The target is the probable chemoreceptor glutamine deamidase CheD.

Target sequence: MMERQNIGIADMKLARGQGTLVTYALGSCIGICLWDPLLKIGALVHIMLPINMETNRTSPFKYADTGIRLTISKMEFMGAKRTRIIAKIAGGAKMFNVPANSNLGNIGQRNIESVHQVLRQEGIRLLKEDVGGSAARTLFFDVATGEGTVKIYGNVERKL

Starting binder sequence: SKEEKERKQREKDKKLRARIRKLLKRAIKNGDVEAFQLAEKAYAAKSEEDAEFFRPEVEAYLKKIREKLRAQ

Predicted complex (target, then binder):
Amino acid sequence: MMERQNIGIADMKLARGQGTLVTYALGSCIGICLWDPLLKIGALVHIMLPINMETNRTSPFKYADTGIRLTISKMEFMGAKRTRIIAKIAGGAKMFNVPANSNLGNIGQRNIESVHQVLRQEGIRLLKEDVGGSAARTLFFDVATGEGTVKIYGNVERKL
Amino acid sequence: SKEEKERKQREKDKKLRARIRKLLKRAIKNGDVEAFQLAEKAYAAKSEEDAEFFRPEVEAYLKKIREKLRAQ
């Protein structure tokens, strides 16, 4: 029986063996697939911002640094091995033109850079990515096969 | 009629786009990153070919945007 799970804003879900993890409306946000190919343990996290600077760190999945690290920890609790985990990511678009003096225009790029840095720091191989540009994305991740699919305008699809 | 339903839907879509633009202008003016990203999501969900299929998610995003602005 196939199960589809939707990952919302600043959220994360895990699946084992089979199932499709989906997250919609990736603008400047990043969808991050993490996968242990031996145990078929998969995760999808939808981060919004590059670095967690909250006083109490109450929203770990909202940020690339805490979101990725906590997701890896939860996968390891299920038996995943860090040395086997691979990543696939999508998002980080610039959908709107904003005034040059605004910090909002580069959020997507800063997210891409932060995700790259955190994955490197955690020793996670980044296998594929579909990032940047100006198009919003929907990201699908098949936990059984490790295959990602990015959907954009008019049903255009790209495999990850 | 089919034409009347399509006209009413175009009017609703126009009002939605106007609301998203207003929220984006406020987010940019105030430097409100979270409101900016929520507006991106509402716009993206509206623009996707599967928007009808994901209408509940679009409405959830708009609710979050309205709540965020009310708290300011």
């Amino acid at each position: 029986m196939m199960e589809r799970q939707n990952i919302g804003i600043a959220d994360m879900k895990l699946a084992r063996g089979q199932g499709t993890l989906v997250t919609y409306a990736l603008g400047s946000c990043i969808g991050i697939c993490l996968w242990d190919p031996l145990l078929k343990i998969g995760a999808l996290v939808h981060i919004m911002l590059p670095i967690n600077m909250e006083t109490n760190r109450t929203s770990p999945f909202k940020y690339a640094d805490t979101g990725i690290r906590l997701t890896i920890s939860k996968m390891e609790f299920m038996g995943a091995k860090r040395t086997r985990i691979i990543a696939k990511i999508a998002g980080g678009a610039k959908m709107f033109n904003v005034p040059a003096n605004s910090n909002l225009g580069n959020i997507g790029q800063r997210n891409i850079e932060s995700v790259h840095q955190v994955l490197r720091q955690e020793g996670i191989r980044l296998l594929k990515e579909d990032v940047g540009g100006s198009a919003a994305r929907t990201l699908f991740f098949d936990v059984a096969t490790g295959e990602g699919t990015v959907k954009i305008y008019g049903n255009v699809e790209r495999k990850l | 009629s089919k034409e009347e339903k399509e006209r009413k839907q175009r009017e609703k879509d126009k009002k939605l786009r106007a609301r998203i633009r207003k929220l984006l202008k406020r987010a940019i003016k105030n430097g409100d990153v979270e409101a900016f990203q929520l507006a991106e999501k509402a716009y993206a969900a509206k623009s996707e070919e599967d928007a009808e299929f994901f209408r509940p998610e679009v409405e959830a995003y708009l609710k979050k945007i309205r709540e965020k602005l009310r708290a300011q």

All structures and binding effects described here come from computational prediction, not from experiment.

## Variant 1

Q: Binder A45, on helix 2, only grazes target A25, while Y61, on helix 3, rests against target I9. What does A45->L/Y61->I do?

A: The pair is computed to be favorable, and both replacements are carried forward. L45 sits against target A25, I61 makes no lasting contact, and binder E34 gains packing with target L49 and K62. Leucine may fill space that alanine leaves open, though neither replacement is tested alone.

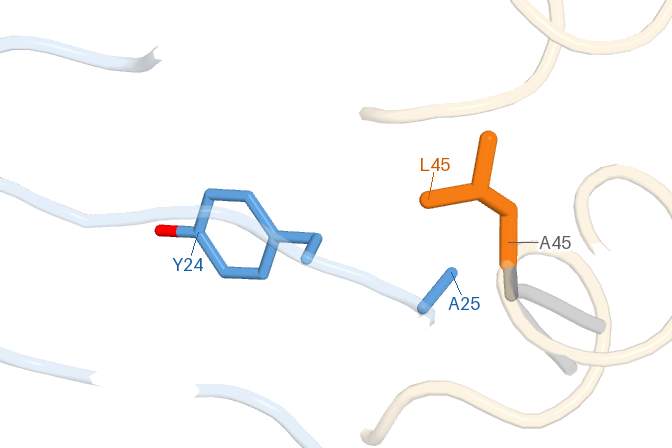
A45->L beside target Y24 and A25, with the old side chain gray, the new one orange and target residues blue. Only one of the repeated predictions is pictured each time, with dashes for its possible hydrogen bonds; the discussion ignores those that don't recur across predictions.

## Variant 2

Q: Binder L24, on helix 1, touches target F96. E40, on helix 2, hydrogen-bonds to the side chain and backbone of target S28 and lies against M95 and F96. How does L24->F/E40->Q fare?

A: It is computed to be unfavorable relative to the best design so far and is dropped. F24 still meets target F96, but Q40 loses the S28 backbone bond and the M95 contact. A neutral amide may suit this loop less well than a carboxylate, whose oxygens both accept hydrogen bonds.

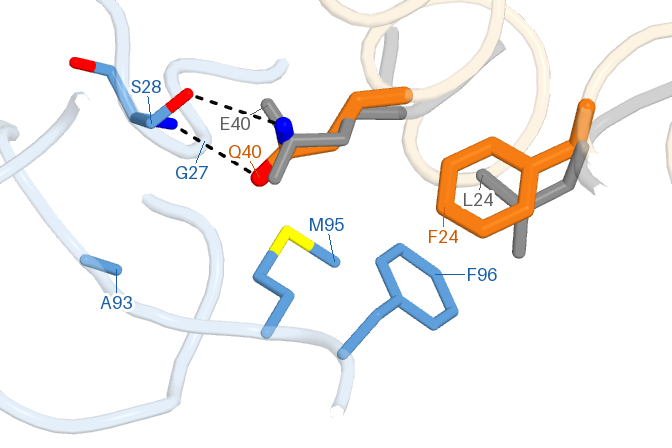
E40->Q and L24->F near target S28, M95 and F96.

## Variant 3

Q: Binder L24 leans on target F96, and F54, on helix 3, leans on target Y24. What follows from L24->T/F54->W?

A: The result is computed to be neutral, and neither replacement is kept. T24 and W54 retain the same partners, which suggests that these contacts allow some variation in side-chain size.

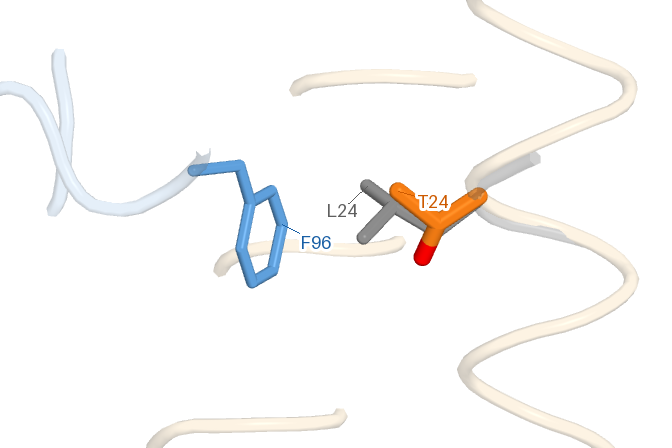
L24->T beside target F96.

## Variant 4

Q: Binder A27, on helix 1, brushes target L104. Q37, on helix 2, hydrogen-bonds to target S28 and the M48 backbone and also packs against M48. What about A27->L/Q37->K?

A: This variant is computed to be strongly unfavorable. K37 keeps glutamine's contacts and L27 adds none, while binder V33 loses target I107 and binder E48 loses its hydrogen bond to target T138. A partly buried positive charge could be costly, as could extra bulk at position 27.

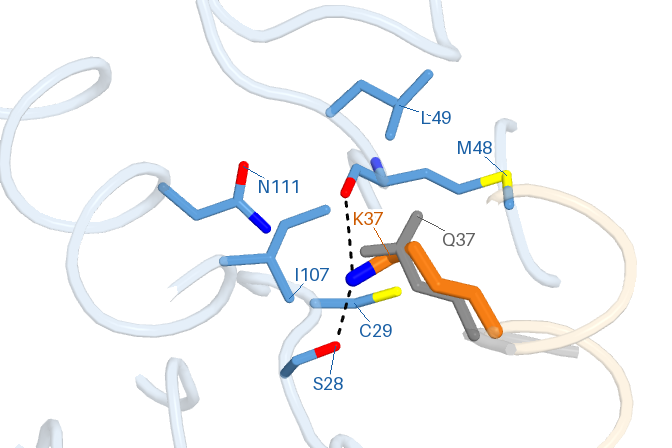
Q37->K among target S28, M48 and I107.

## Variant 5

Q: Binder Q37 bridges target S28 and M48, and its neighbor L38 hardly reaches target I9. How does Q37->N/L38->I compare?

A: It is computed to be strongly unfavorable. N37 keeps the hydrogen bonds and adds target C29, and I38 meets target M48, so the contacts do not explain the loss. The shorter amide might strain the fit, or isoleucine, which branches near the backbone, might suit the helix less well.

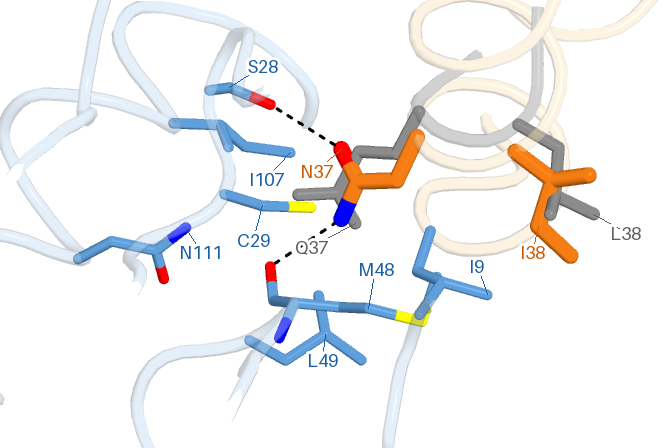
Q37->N and L38->I near target I9, S28, C29 and M48.

## Variant 6

Q: Binder D32, in a loop, skims target L104, while E40 bonds to target S28 and touches M95 and F96. What happens with D32->E/E40->Y?

A: The effect is computed to be strongly unfavorable. The binder cannot be placed reliably, so no new contacts can be described. A bulky tyrosine plausibly fails to fit where glutamate meets the S28 loop, although the replacement at 32 may contribute.

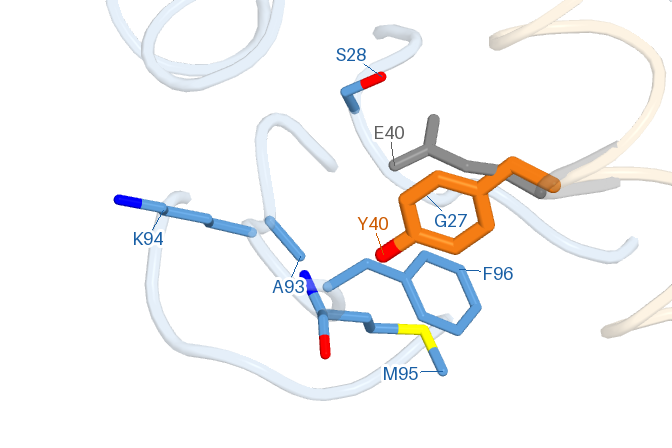
E40->Y with target G27, S28, M95 and F96.

## Variant 7

Q: On helix 2, binder Q37 links target S28 and M48, and A44 sits against target A25. Does Q37->H/A44->W help or hurt?

A: Together they are computed to be strongly unfavorable. H37 preserves the hydrogen bonds and adds target C29, and W44 reaches target A136, but binder I28 and V33 lose target P99 and I107, respectively. The larger rings may shift the binder away from that hydrophobic patch.

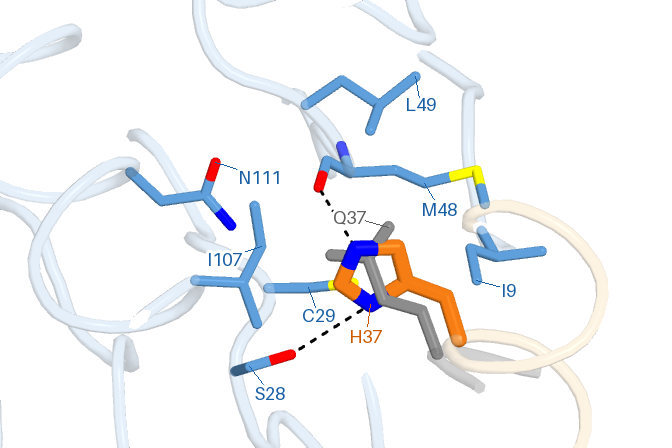
Q37->H among target S28, C29, M48 and I107.

## Variant 8

Q: Binder E34, on helix 2, forms a salt bridge with target K62 and touches L49, while binder Q37 bonds to target S28 and M48. What comes of E34->Y/Q37->S?

A: This pair is computed to be unfavorable. Y34 lies against target M48 and K62 without a salt bridge, and S37 makes only glancing contacts. Serine is probably too short to span the gap that glutamine bridges, but either loss could matter.

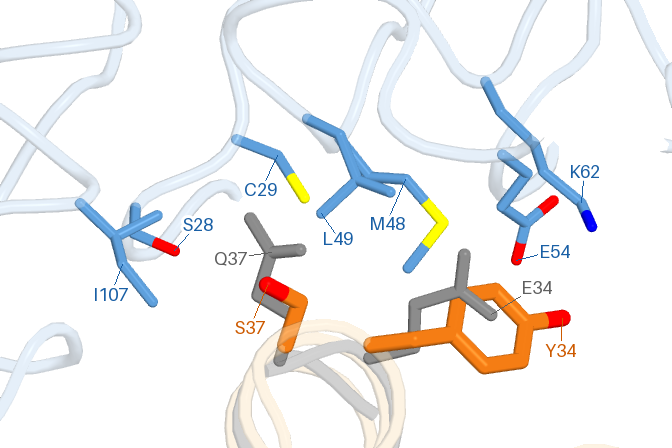
Q37->S and E34->Y near target S28, M48, L49 and K62.

## Variant 9

Q: Binder K41, on helix 2, touches target I9 and hydrogen-bonds to the backbone of target Y24. R66, on helix 3, has no stable target partner. What does K41->H/R66->A bring?

A: It is computed to be favorable, and both replacements join the best design so far. H41 packs against target I9 and A25 and bonds to the A25 backbone, while binder E40 gains packing with target G27 and S28. A compact ring that can both pack and hydrogen-bond may suit this spot better than flexible lysine, though an indirect effect of A66 remains possible.

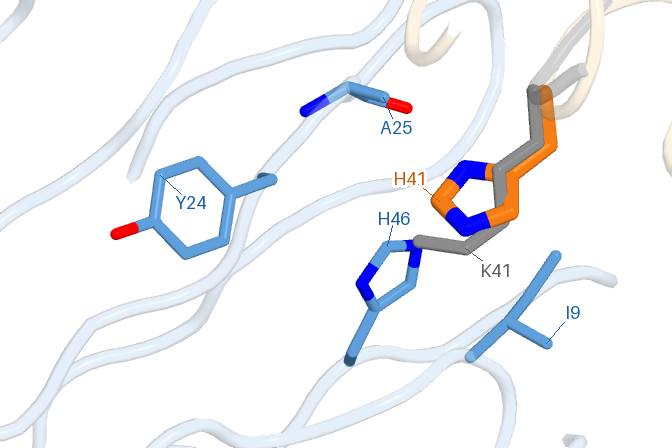
K41->H among target I9, Y24, A25 and H46.

## Variant 10

Q: Neither binder E6, on helix 1, nor F53, on helix 3, consistently touches the target. What is the effect of E6->A/F53->K?

A: Predicted binding is essentially unchanged, and the pair is not retained. K53 forms a hydrogen bond to target Y24, but a bond at the rim probably gains little over one made with water.

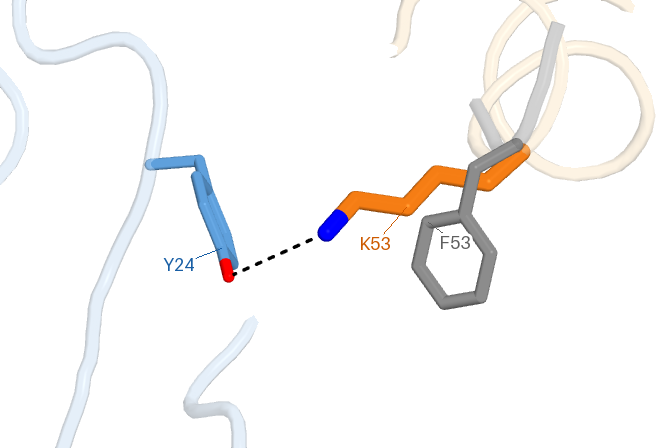
F53->K beside target Y24.

## Variant 11

Q: Binder I28, on helix 1, nestles against target V98, P99 and L104, and binder F54 contacts target Y24. How does I28->M/F54->I turn out?

A: The combination is computed to be unfavorable. M28 trades target P99 for F96, and I54 no longer holds target Y24. Losing the contact between aromatic rings is a plausible cause, as is methionine's greater flexibility.

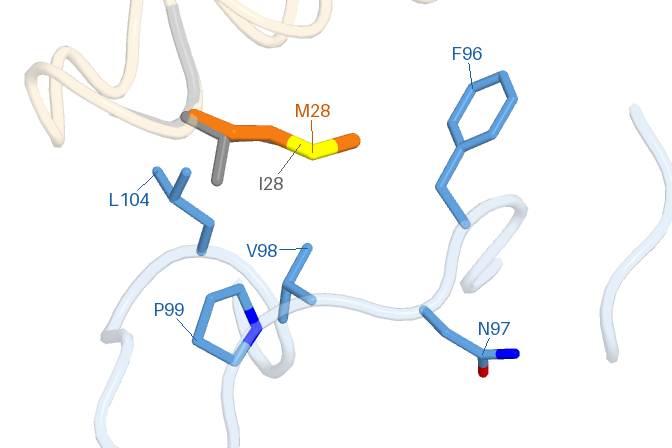
I28->M near target F96, V98, P99 and L104.

## Variant 12

Q: Binder A27 just reaches target L104, while E40 bonds to target S28 and packs along G27, S28, M95 and F96. What does A27->V/E40->N change?

A: It is computed to be unfavorable. V27 gains no contact, and N40 keeps only target F96, with no hydrogen bonds to S28. Asparagine seems too short to reach the serine, though valine may carry a cost of its own.

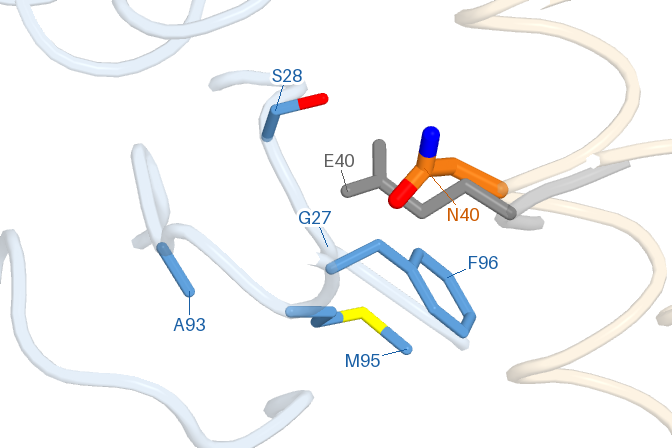
E40->N with target G27, S28, M95 and F96.

## Variant 13

Q: Binder L24 contacts target F96, and binder A44 contacts target A25. Where does L24->F/A44->V lead?

A: The outcome is computed to be neutral, so the best design so far stands. F24 keeps target F96 and V44 adds target M95 and A136, but binder F36, Y43 and E48 lose target I107, M95 and T138, respectively. Gains and losses may cancel. Tolerance of F24 here also points toward Q40 as the likelier problem in variant 2.

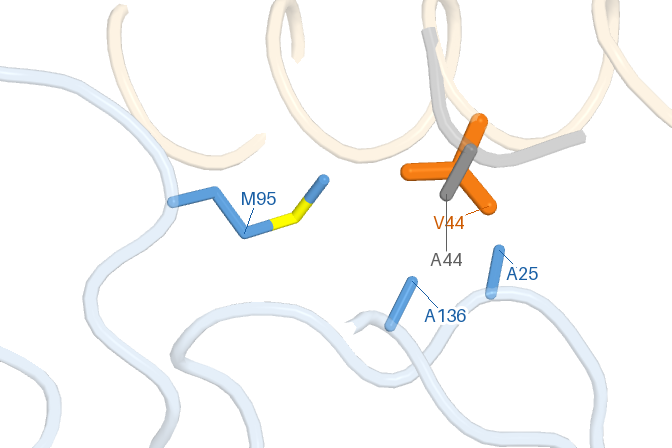
A44->V beside target A25, M95 and A136.

## Variant 14

Q: Binder D32 lies at the edge of target L104, and binder E40 engages target G27, S28, M95 and F96. What results from D32->W/E40->S?

A: This is computed to be strongly unfavorable, and no dependable bound arrangement emerges. Serine lacks glutamate's reach and charge, which could remove an anchor. As in variant 6, however, position 32 changes too, so the causes cannot be separated.

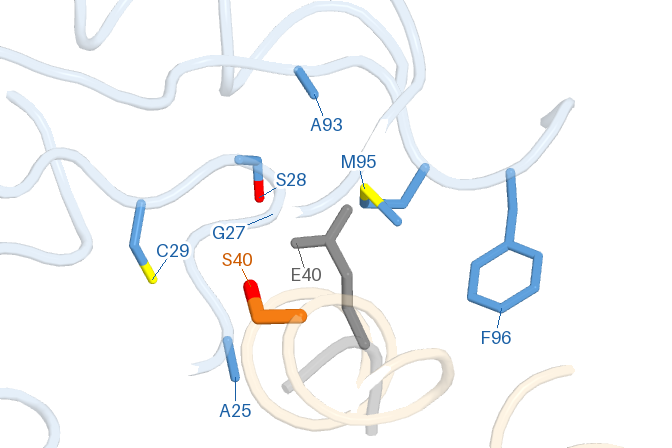
E40->S with target G27, S28, M95 and F96.

## Variant 15

Q: Binder A27 has only a faint contact with target L104, and binder L45 rests on target A25. How does A27->F/L45->V perform?

A: The pair is computed to be strongly unfavorable. F27 still scarcely meets target L104, V45 retains target A25, and binder F36 loses target V98. These small shifts do not account for so large a drop. Phenylalanine might crowd the binder's own helices, or valine might weaken helix 2.

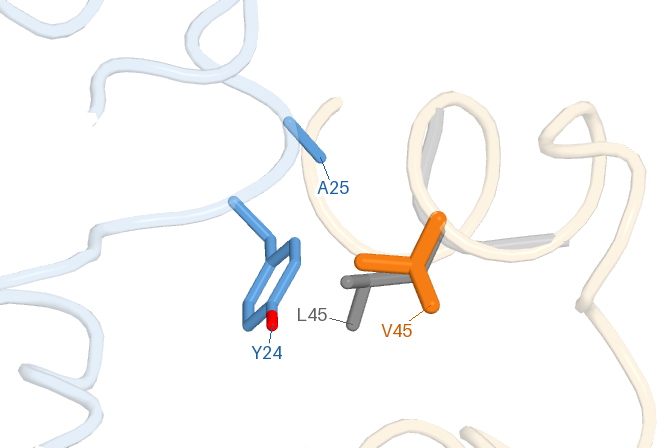
L45->V beside target Y24 and A25.

## Variant 16

Q: Binder E34 pairs with target K62, and binder Q37 bonds to target S28 and M48 while touching I107. What happens with E34->K/Q37->F?

A: The variant is computed to be unfavorable. K34 loses steady contact with the target, perhaps repelled by K62. F37 fits against target C29, M48, L49 and I107 but makes no hydrogen bonds, and the added packing apparently does not repay what the pair gives up.

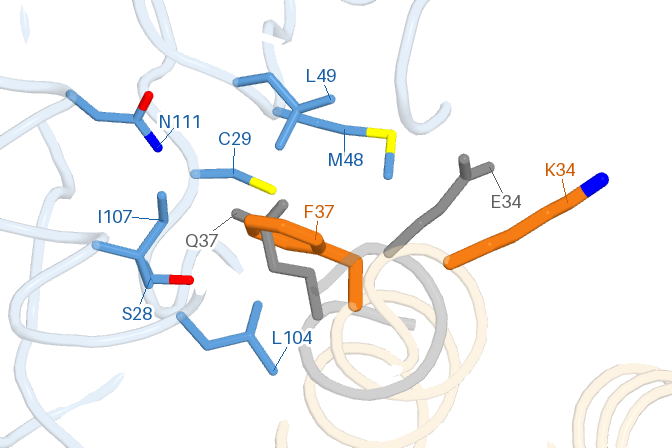
Q37->F and E34->K near target C29, M48, L49 and I107.

## Variant 17

Q: Binder E34 makes its salt bridge with target K62, and binder A44 touches target A25. What does E34->V/A44->I do?

A: It is computed to make little difference and is not adopted. V34 touches target K62 without pairing charges, and I44 adds target M95 and A136. Either the salt bridge is worth little or the new packing offsets its loss.

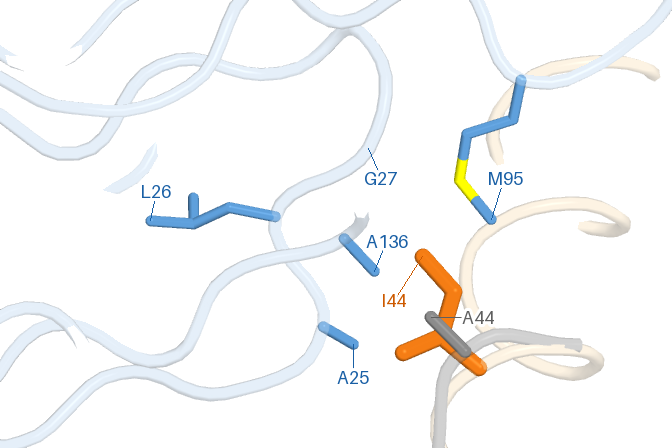
A44->I among target A25, M95 and A136.

## Variant 18

Q: Binder F36, on helix 2, lies against target V98, L104 and I107, and binder F54 against target Y24. How does F36->W/F54->N fare?

A: The change is computed to be unfavorable. W36 exchanges target I107 for F96, and N54 loses target Y24. Read alongside variants 3 and 11, this suggests that an aromatic ring at 54 is useful, though tryptophan may also fit less well at 36.

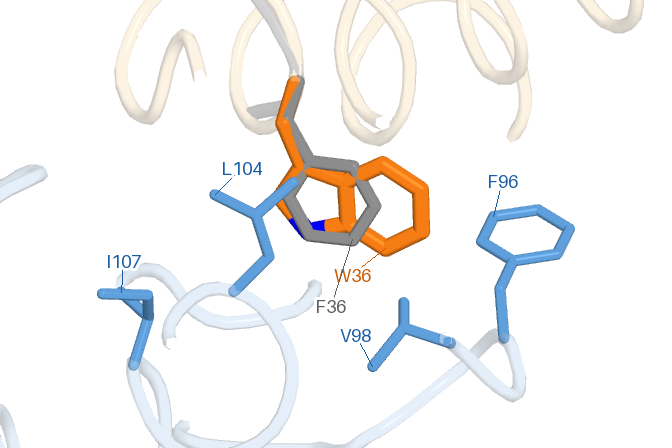
F36->W among target F96, V98, L104 and I107.

## Variant 19

Q: Binder K5 and A18, both on helix 1, have no regular contact with the target. What follows from K5->E/A18->K?

A: The pair is computed to be neutral and is left out. Neither new side chain engages the target, which probably explains why the altered charges matter so little.

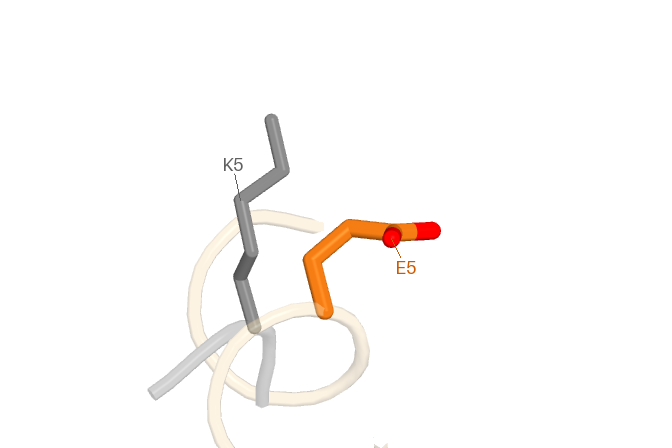
K5->E, with no target residue close enough to be drawn.

## The resulting design

The overall best is variant 9, which carries K41->H/A45->L/Y61->I/R66->A. It is computed to be far more favorable than the starting design, and its interface is predicted with confidence.

Final binder sequence: SKEEKERKQREKDKKLRARIRKLLKRAIKNGDVEAFQLAEHAYALKSEEDAEFFRPEVEAILKKIAEKLRAQ

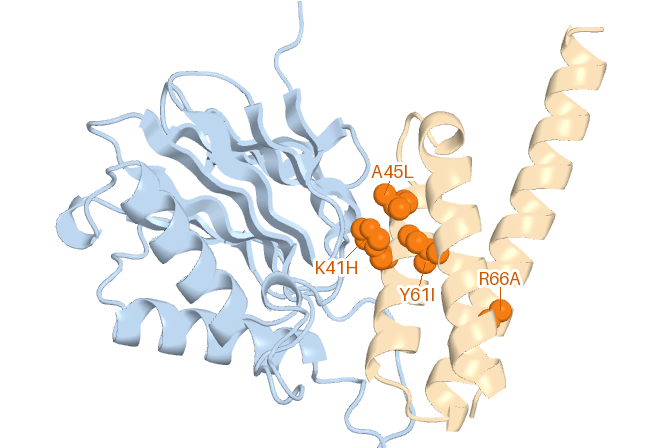
The whole final complex, with the target pale blue, the binder pale orange and the side chains that differ from the start as orange spheres.

## What CheD wants from a binder

The predictions favor an interface carried by helix 2, with glutamate at binder position 40 bonding to target S28 and glutamine at 37 bridging target S28 and the M48 backbone. Every variant that alters either is computed to be unfavorable, even when the hydrogen bonds at 37 survive, so exact fit probably matters. Further along the helix, the favored design has histidine at 41 against target I9 and A25, and leucine at 45 against A25. Because replacements always come in pairs, each single-position preference is an inference.

Around this center, the predictions favor hydrophobic side chains. Binder L24, I28, V33, F36 and Y43 cover the target surface formed by M95, F96, V98, P99, L104 and I107, and an aromatic residue at binder position 54 meets target Y24. Binder E34 and E48 add polar contacts to target K62 and T138, although neutral variants can lack either. Position 24 appears tolerant, and 44 accepts valine or isoleucine with no net gain.

The predictions argue against replacing binder Q37 or E40, removing the ring at 54, or enlarging A27. Tryptophan at 44 and replacements of binder D32 also call for caution, though they appear only alongside changes at 37 or 40.